# Side-chain changes in a minibinder against a Sphingomonas SAM-dependent methyltransferase

Target sequence: MSSVTSPEPDRTRPILHLALRRCGEGRASARTARQLPGSRGATHDPRWSAVTAVLAELRDQGRFAVRIVDADCGTGCLLINAVHHARALGFTAIEGHGIDGSPALIGRARAAADRVRDFGVGVTFEMADMAGALAAEQDLLPDIVLWQDSRADGARPETLRALEAGGAVVLGDRKPQDLGGRSA

Starting binder, 67 residues: QLRGLSDEERDSVGQAIENIKSVIPQIDDDEETLEIAKELIEALEEGNIEEARKLIRRLIKRQRAKQ

Co-folded model of the target and the binder:
């Protein structure tokens, strides 16, 4: 039996396992994500490796404060796992904000975040449309912005450029070759 | 104050405050960052979550400016 309240989370512990505990109903198994169809593993999202790499790079730069926004968050699984990964990397001031146009998905996302009960990770969810959310974020200093570039009405190119000029890494759900010309 | 929070909420806020205090030695040569961090601790001690969110954004702005 583990001695329980060890304050030293194992960095090699699978992110999938953490995601399953944070998104599921609290069985401490790697398989609990199957209970929430939209939470079937943040680590399988095509953007997950980029999210973790950006967070690690920010830590290497000495950052301890980070803001992550998911402009089309669904049930919040990717965002919730991303902010908890940031905490595992040593960020001490973490804000996550998720947006989705579906009231039902936002309700589920809020419920999932409430089950985590971690005031060291501030995650909030808002019902709004993705394009409006992306435009609003230009003044809010996100470090990482997740969005669905497969949606036809999602973003104006000027909005994406403004977010990147402000310092955000903007990650769409399409393959990187569609956005590769932005790696400056 | 932290009065009126459940024991679980109080513990979680306390952990957030301790995490922020742990970085103070790394930032004590930057007075602006230090002042923002102190204000964030105060906001958390008062349970003022909206102010805490604004202060996190100010920290991010300051940290980016130093890069």
């Amino acid at each position: 039996m583990s001695s329980v309240t060890s304050p030293e989370p194992d960095r090699t512990r699978p992110i999938l396992h953490l995601a399953l505990r944070r998104c599921g109903e609290g069985r401490a198994s790697a398989r609990t994500a199957r209970q929430l169809p939209g939470s079937r593993g943040a680590t399988h999202d095509p953007r997950w490796s980029a999210v973790t790499a950006v967070l690690a790079e920010l830590r290497d730069q000495g950052r301890f404060a980070v803001r992550i926004v998911d402009a089309d968050c669904g049930t919040g699984c990717l965002l919730i796992n991303a902010v908890h990964h940031a905490r595992a990397l040593g960020f001490t001031a973490i804000e996550g904000h998720g947006i989705d146009g579906s009231p039902a998905l936002i309700g589920r996302a809020r419920a999932a975040a409430d089950r985590v009960r971690d005031f060291g990770v501030g995650v909030t969810f808002e019902m709004a449309d993705m394009a409006g959310a992306l435009a609003a974020e230009q003044d809010l200093l996100p470090d990482i912005v997740l969005w669905q570039d497969s949606r036809a009405d999602g973003a104006r190119p000027e909005t994406l450029r403004a977010l990147e000029a402000g310092g955000a890494v903007v990650l769409g759900d399409r393959k990187p070759q569609d956005l590769g010309g932005r790696s400056a | 104050q932290l009065r009126g929070l459940s024991d679980e909420e109080r513990d979680s806020v306390g952990q957030a405050i301790e995490n922020i205090k742990s970085v103070i030695p790394q930032i004590d040569d930057d007075e602006e960052t230090l002042e923002i961090a102190k204000e964030l601790i105060e906001a958390l001690e008062e349970g003022n979550i909206e102010e805490a969110r604004k202060l996190i954004r100010r920290l991010i702005k300051r940290q980016r400016a130093k890069q």

The site on this methyltransferase combined strand residues, including A65 to R67 and A93 to E95, with neighbouring loops. Binder helix 1 touched two target loop phenylalanines, F119 and F64, while helix 3 crossed the strands and reached the target loop around D143. Nothing was measured in the lab; every structure and every effect was computed.

## Trial 1: E9V/R57G

Status of E9V/R57G: predicted affinity diminished versus the starting design, which was kept. Binder V9 still lay against target F119, as the glutamate had. In helix 3, R57 had formed a salt bridge with target E95, despite sitting near the like-charged target R67. Glycine only grazed E95, and it also tends to destabilize helices, so position 57 was the likelier source of the loss.

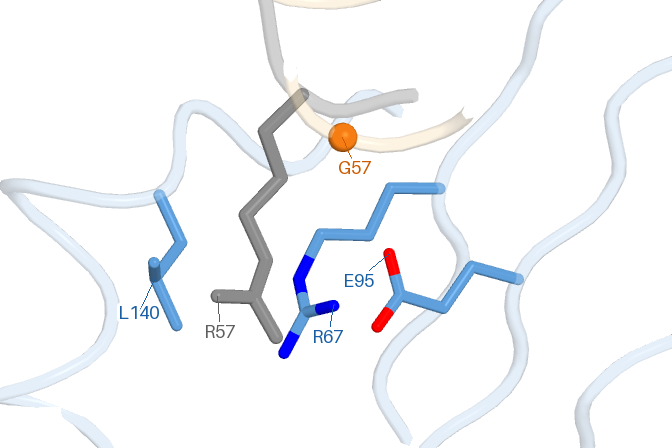
R57G near target R67, E95 and L140, with the old side chain gray, the new one orange and target residues blue. Here and below, any dashes link polar atoms that lie close in one sampled model; only those that persist from model to model count as bonds in the text.

## Trial 2: E9P/R57T

The modeled complex suggested that E9P/R57T loosened binding relative to the starting design, so the pair was dropped. Proline gave up the contact with target F119. T57 hydrogen-bonded to target E95, but a short, neutral side chain could not reproduce the salt bridge. Binder Q63 also lost hydrogen bonds to target G62 and R63.

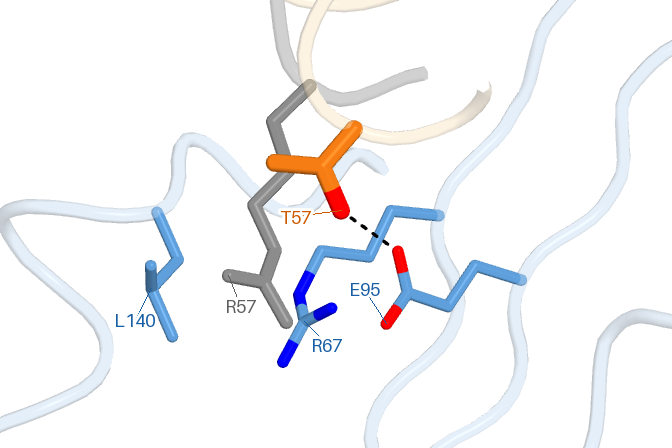
R57T beside target R67, E95 and L140.

## Trial 3: V23T/R53V

Tagged V23T/R53V, the binder was predicted to bind far less readily, and neither change was kept. No reliable placement emerged, leaving only the old contacts as evidence. V23 had rested against target F64, where a hydroxyl may be unwelcome. R53 had reached target E95 and T124, probably beyond a valine's span.

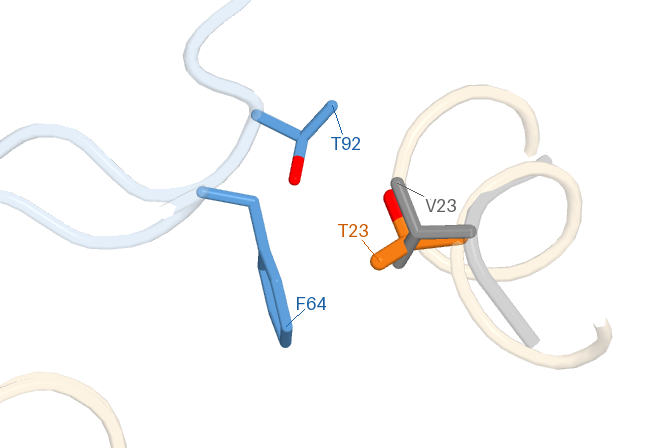
V23T with target F64 and T92, the variant laid onto the earlier design's pose.

## Trial 4: E8Y/I56L/Q63D

Against the starting design, E8Y/I56L/Q63D lost on predicted affinity and was set aside. Locally it looked promising: Y8 found target V116, and L56 added target G120 and V121 to its A93 contact. D63 formed a salt bridge with target R63 and kept backbone hydrogen bonds to F64 and A65, though not G62. However, the binder shifted, breaking contacts from its T33, R57 and L59, which may have outweighed the gains.

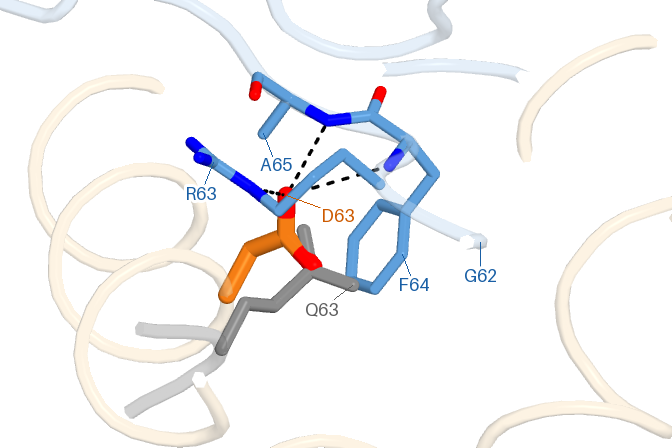
Q63D beside target G62, R63, F64 and A65.

## Trial 5: N19V/I27G/R53K

With N19V/I27G/R53K, the binder was expected to bind far less tightly, and the starting design stayed. The variant could not be placed with confidence. N19 had touched target T92, and I27 had helped cover target F64, which glycine could not do. Lysine preserved the charge at position 53, near target E95, but its own effect could not be separated.

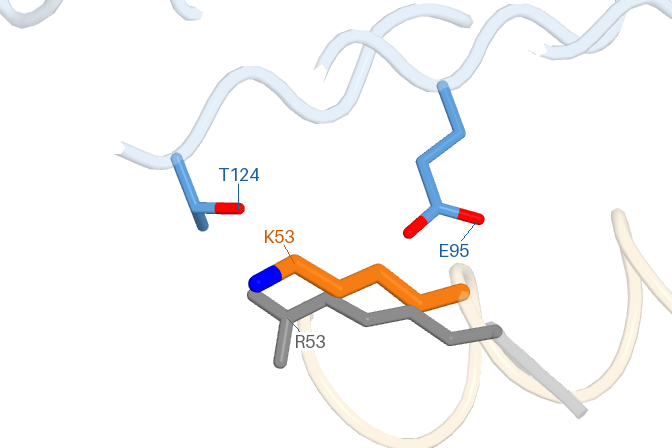
R53K near target E95 and T124.

## Trial 6: E9L/R57Q/Q63F

Status of E9L/R57Q/Q63F: predicted affinity greatly diminished versus the starting design, and the changes were discarded. The binding position was again uncertain. Leucine replaced a contact residue at target F119, and glutamine removed the charge facing target E95. Phenylalanine could not supply Q63's side-chain hydrogen bonds to the target backbone at G62, F64 and A65. Losing two polar anchors together plausibly explained the fall.

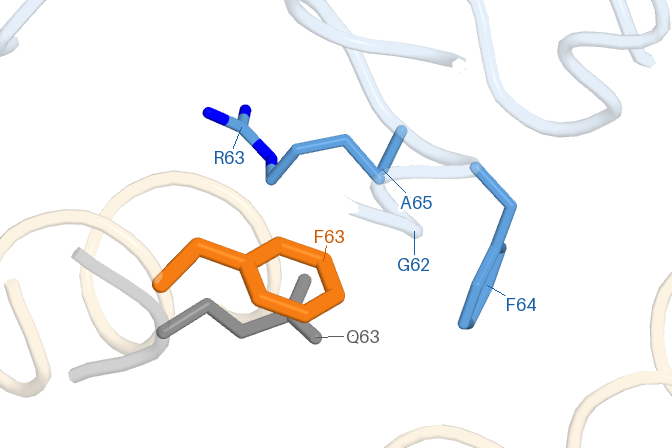
Q63F beside target G62, R63, F64 and A65.

## Trial 7: V13A/I56R

The modeled complex suggested that V13A/I56R tightened binding, making it the best design so far. The smaller A13 still touched target F119. I56 had contacted only target A93; arginine kept that contact, added G120 and hydrogen-bonded to the backbone of F119 and V121. Its long stem and hydrogen-bond donors appeared well suited to exposed carbonyls, although the two changes were not tested apart. Binder I60 also gained target A93 and I94.

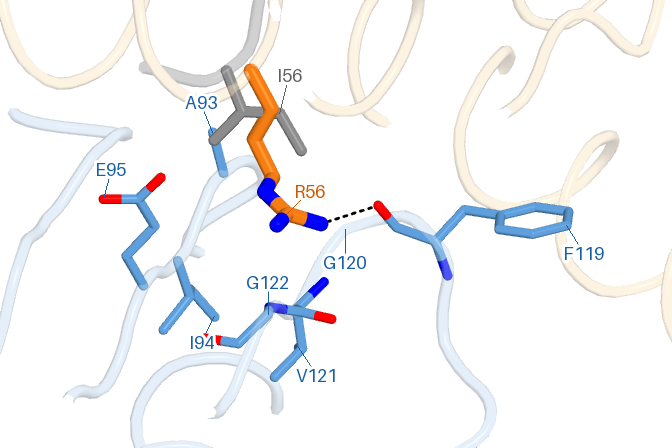
I56R among target A93 to E95 and F119 to G122, the old binder laid onto the new pose.

## Trial 8: S12H/T33I/Q63L

Tagged S12H/T33I/Q63L, the binder was predicted to bind far less readily than the best design so far, which stayed. H12 touched target D118 but lost serine's hydrogen bond to the F119 backbone. I33 gave up a marginal contact with target F64. L63 remained against target F64 and A65 without hydrogen bonds, suggesting that hydrophobic contact was a poor substitute along this backbone.

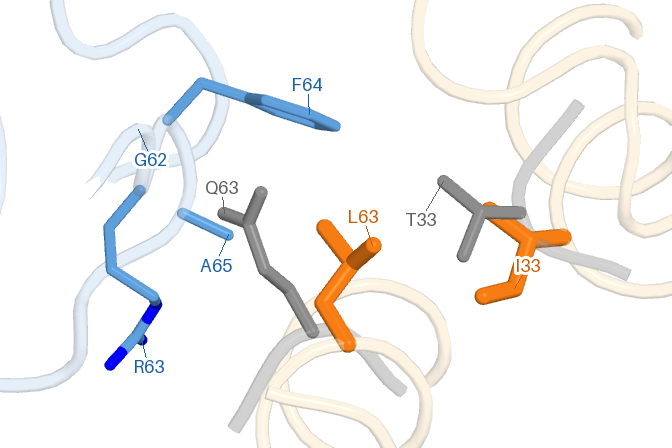
Q63L and T33I with target G62, R63, F64 and A65.

## Trial 9: A16M/L40M

Against the best design so far, A16M/L40M won on predicted affinity and was carried forward. A16 had by then only brushed target F119, whereas the longer, flexible methionine reached T92, F119 and G120, apparently filling spare room. Position 40 in helix 2 had no lasting target contact with either residue. M16 was thus the likelier contributor, though an effect of M40 on the fold remained possible.

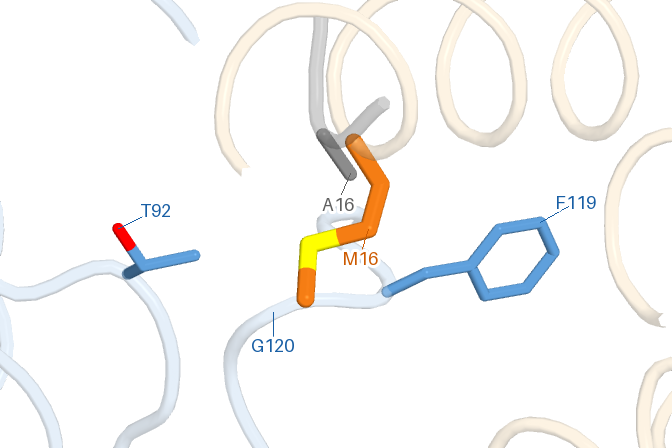
A16M beside target T92, F119 and G120.

## Trial 10: Q26Y/D28K

With Q26Y/D28K, the binder was expected to bind about as tightly as the best design so far, which was retained. Neither position, in helix 1 and the following loop, engaged the target consistently before or after. That fitted the tolerance of both an aromatic ring and a charge reversal.

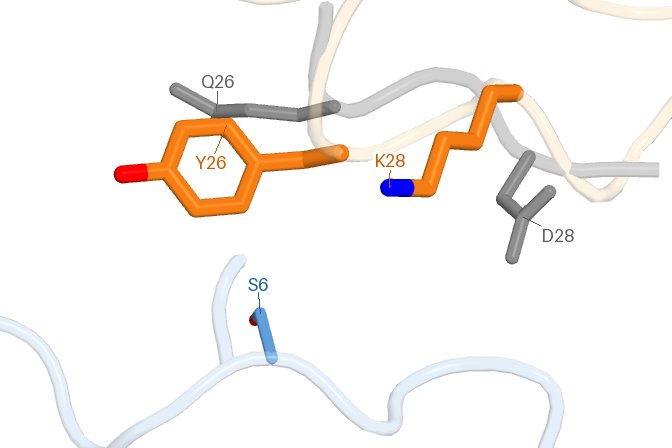
Q26Y and D28K, drawn with target S6.

## Trial 11: L2M/S12L/I27L

Status of L2M/S12L/I27L: predicted affinity improved over the best design so far, and all three were kept. L12 traded serine's backbone hydrogen bond for contact with target R117 as well as F119. Leucine may suit the nonpolar surface of an arginine stem beside an aromatic ring, and it favors helices. L27 preserved the contact with target F64, while position 2 stayed off the interface.

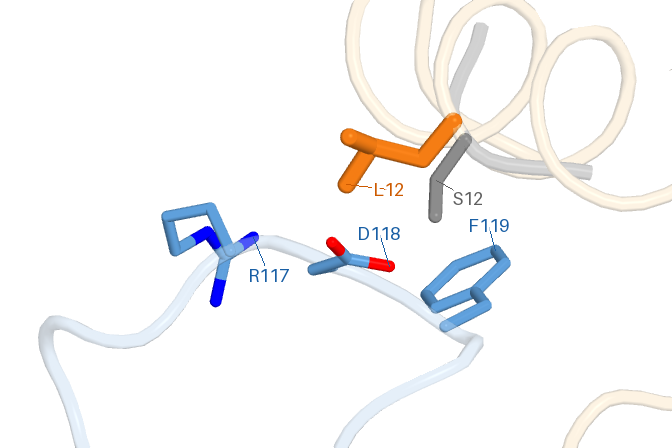
S12L beside target R117, D118 and F119.

## Trial 12: G14I/T33S/E35K

The modeled complex suggested that G14I/T33S/E35K tightened binding further, and it became the best design so far. None of the new residues touched the target consistently. Binder Q26 gained a hydrogen bond to the target G62 backbone, while Q63 lost its bonds to target R63 and F64. These contacts did not explain the gain; replacing a glycine may have steadied helix 1.

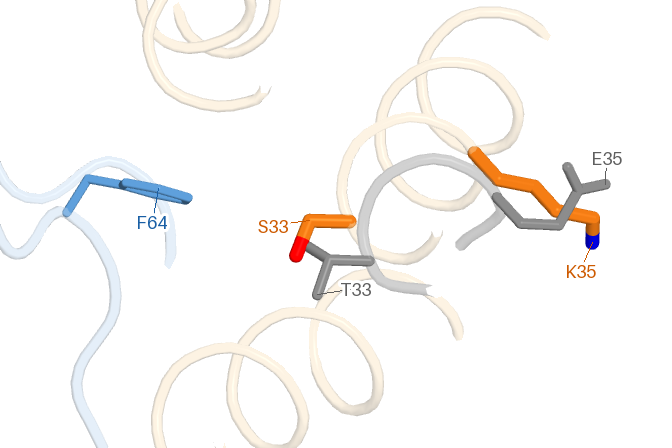
T33S and E35K, drawn with target F64.

## Trial 13: L12H/N19A/R53K

Tagged L12H/N19A/R53K, the binder was predicted to bind far less readily, so the changes were dropped. H12 kept leucine's partners and added a hydrogen bond to the target R117 backbone. A19 touched target T92, which asparagine had only skimmed, and position 53 made no consistent contact either way. The salt bridge to target E95 passed from binder R56 to R57, which now lay near the positive target R67. That rearrangement may have hurt, but it hardly explained so large a fall.

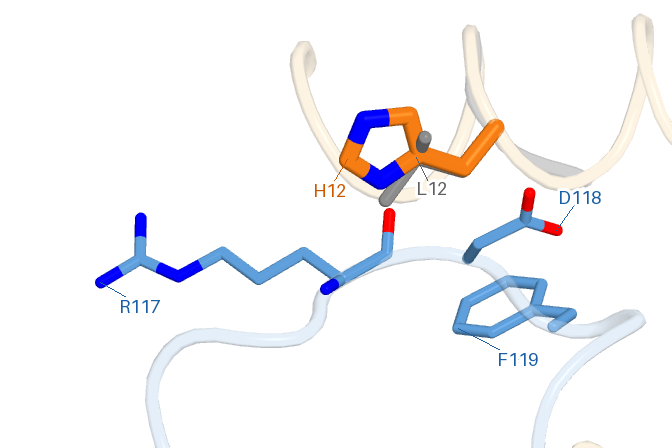
L12H beside target R117, D118 and F119.

## Trial 14: E9Y/R64D

Against the best design so far, E9Y/R64D lost heavily on predicted affinity and was not kept. Y9 maintained contact with target F119. Binder R64 had hydrogen-bonded to the target backbone at L141, P142 and G166 and formed a salt bridge with D143. Aspartate abandoned that network and put a negative charge near D143, a probable cost that its new salt bridge to target R63 did not repay.

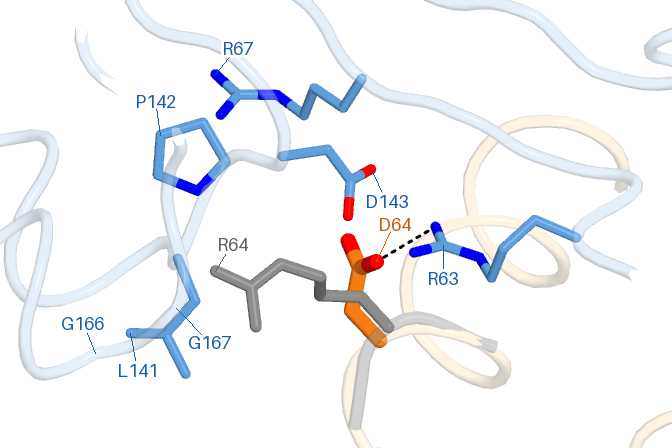
R64D among target R63, R67, L141, P142, D143, G166 and G167.

## Trial 15: L12W/N19Q

With L12W/N19Q, the binder was expected to bind far less tightly, and the best design so far stood. W12 touched target F119 but no longer R117, and binder E9 lost F119 too, perhaps because the bulky ring fitted poorly. Q19 gained a hydrogen bond to the target G120 backbone, yet every variant altering N19 had fared badly, so it could not be cleared.

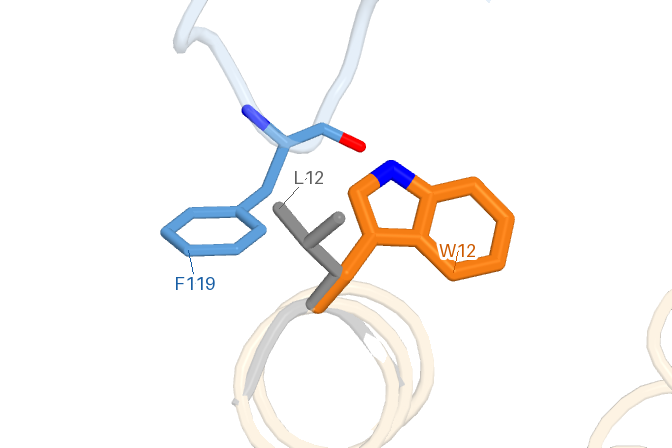
L12W beside target F119, the old binder laid onto the new pose.

## The final design

The best design overall came from trial 12 and carried L2M/S12L/V13A/G14I/A16M/I27L/T33S/E35K/L40M/I56R. Its interface was modeled with confidence, and its predicted binding was far better than at the start.

Final sequence: QMRGLSDEERDLAIQMIENIKSVIPQLDDDEESLKIAKEMIEALEEGNIEEARKLRRRLIKRQRAKQ

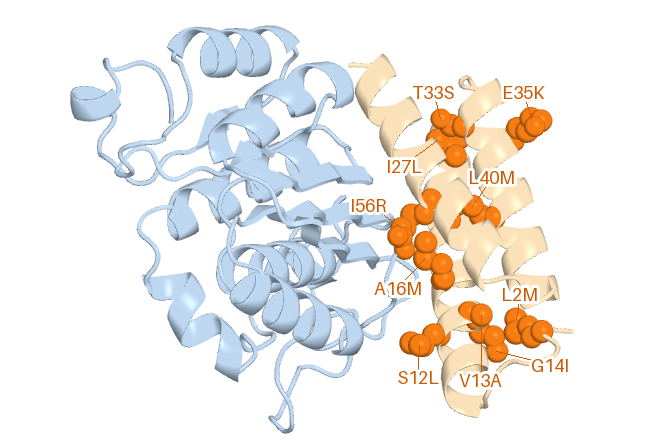
The final complex, target pale blue and binder pale orange, with side chains that differ from the start as orange spheres.

## What the predictions favor at this site

The predictions favored nonpolar cover for both target phenylalanines. Binder L12, A13 and M16 surrounded F119, helped by E9 and I49, while V23, L27 and L59 covered F64. Between them, binder I60 lay across the target strands.

Long, positive side chains suited the polar regions. Binder R56 engaged target E95 and the F119 backbone, with R57 also against E95. Binder R64 paired with target D143 and nearby backbone, and E8 complemented target R117. Glutamine fared best at position 63, although its hydrogen bonds did not persist in the final model.

The predictions argued against an acid at binder position 64, histidine or tryptophan at 12, hydrophobic residues at 63, and polar or missing side chains at 23 and 27. Variants replacing E9, N19, R53 or R57 also consistently fell behind. Every trial combined changes, so these single-position preferences remained inferences.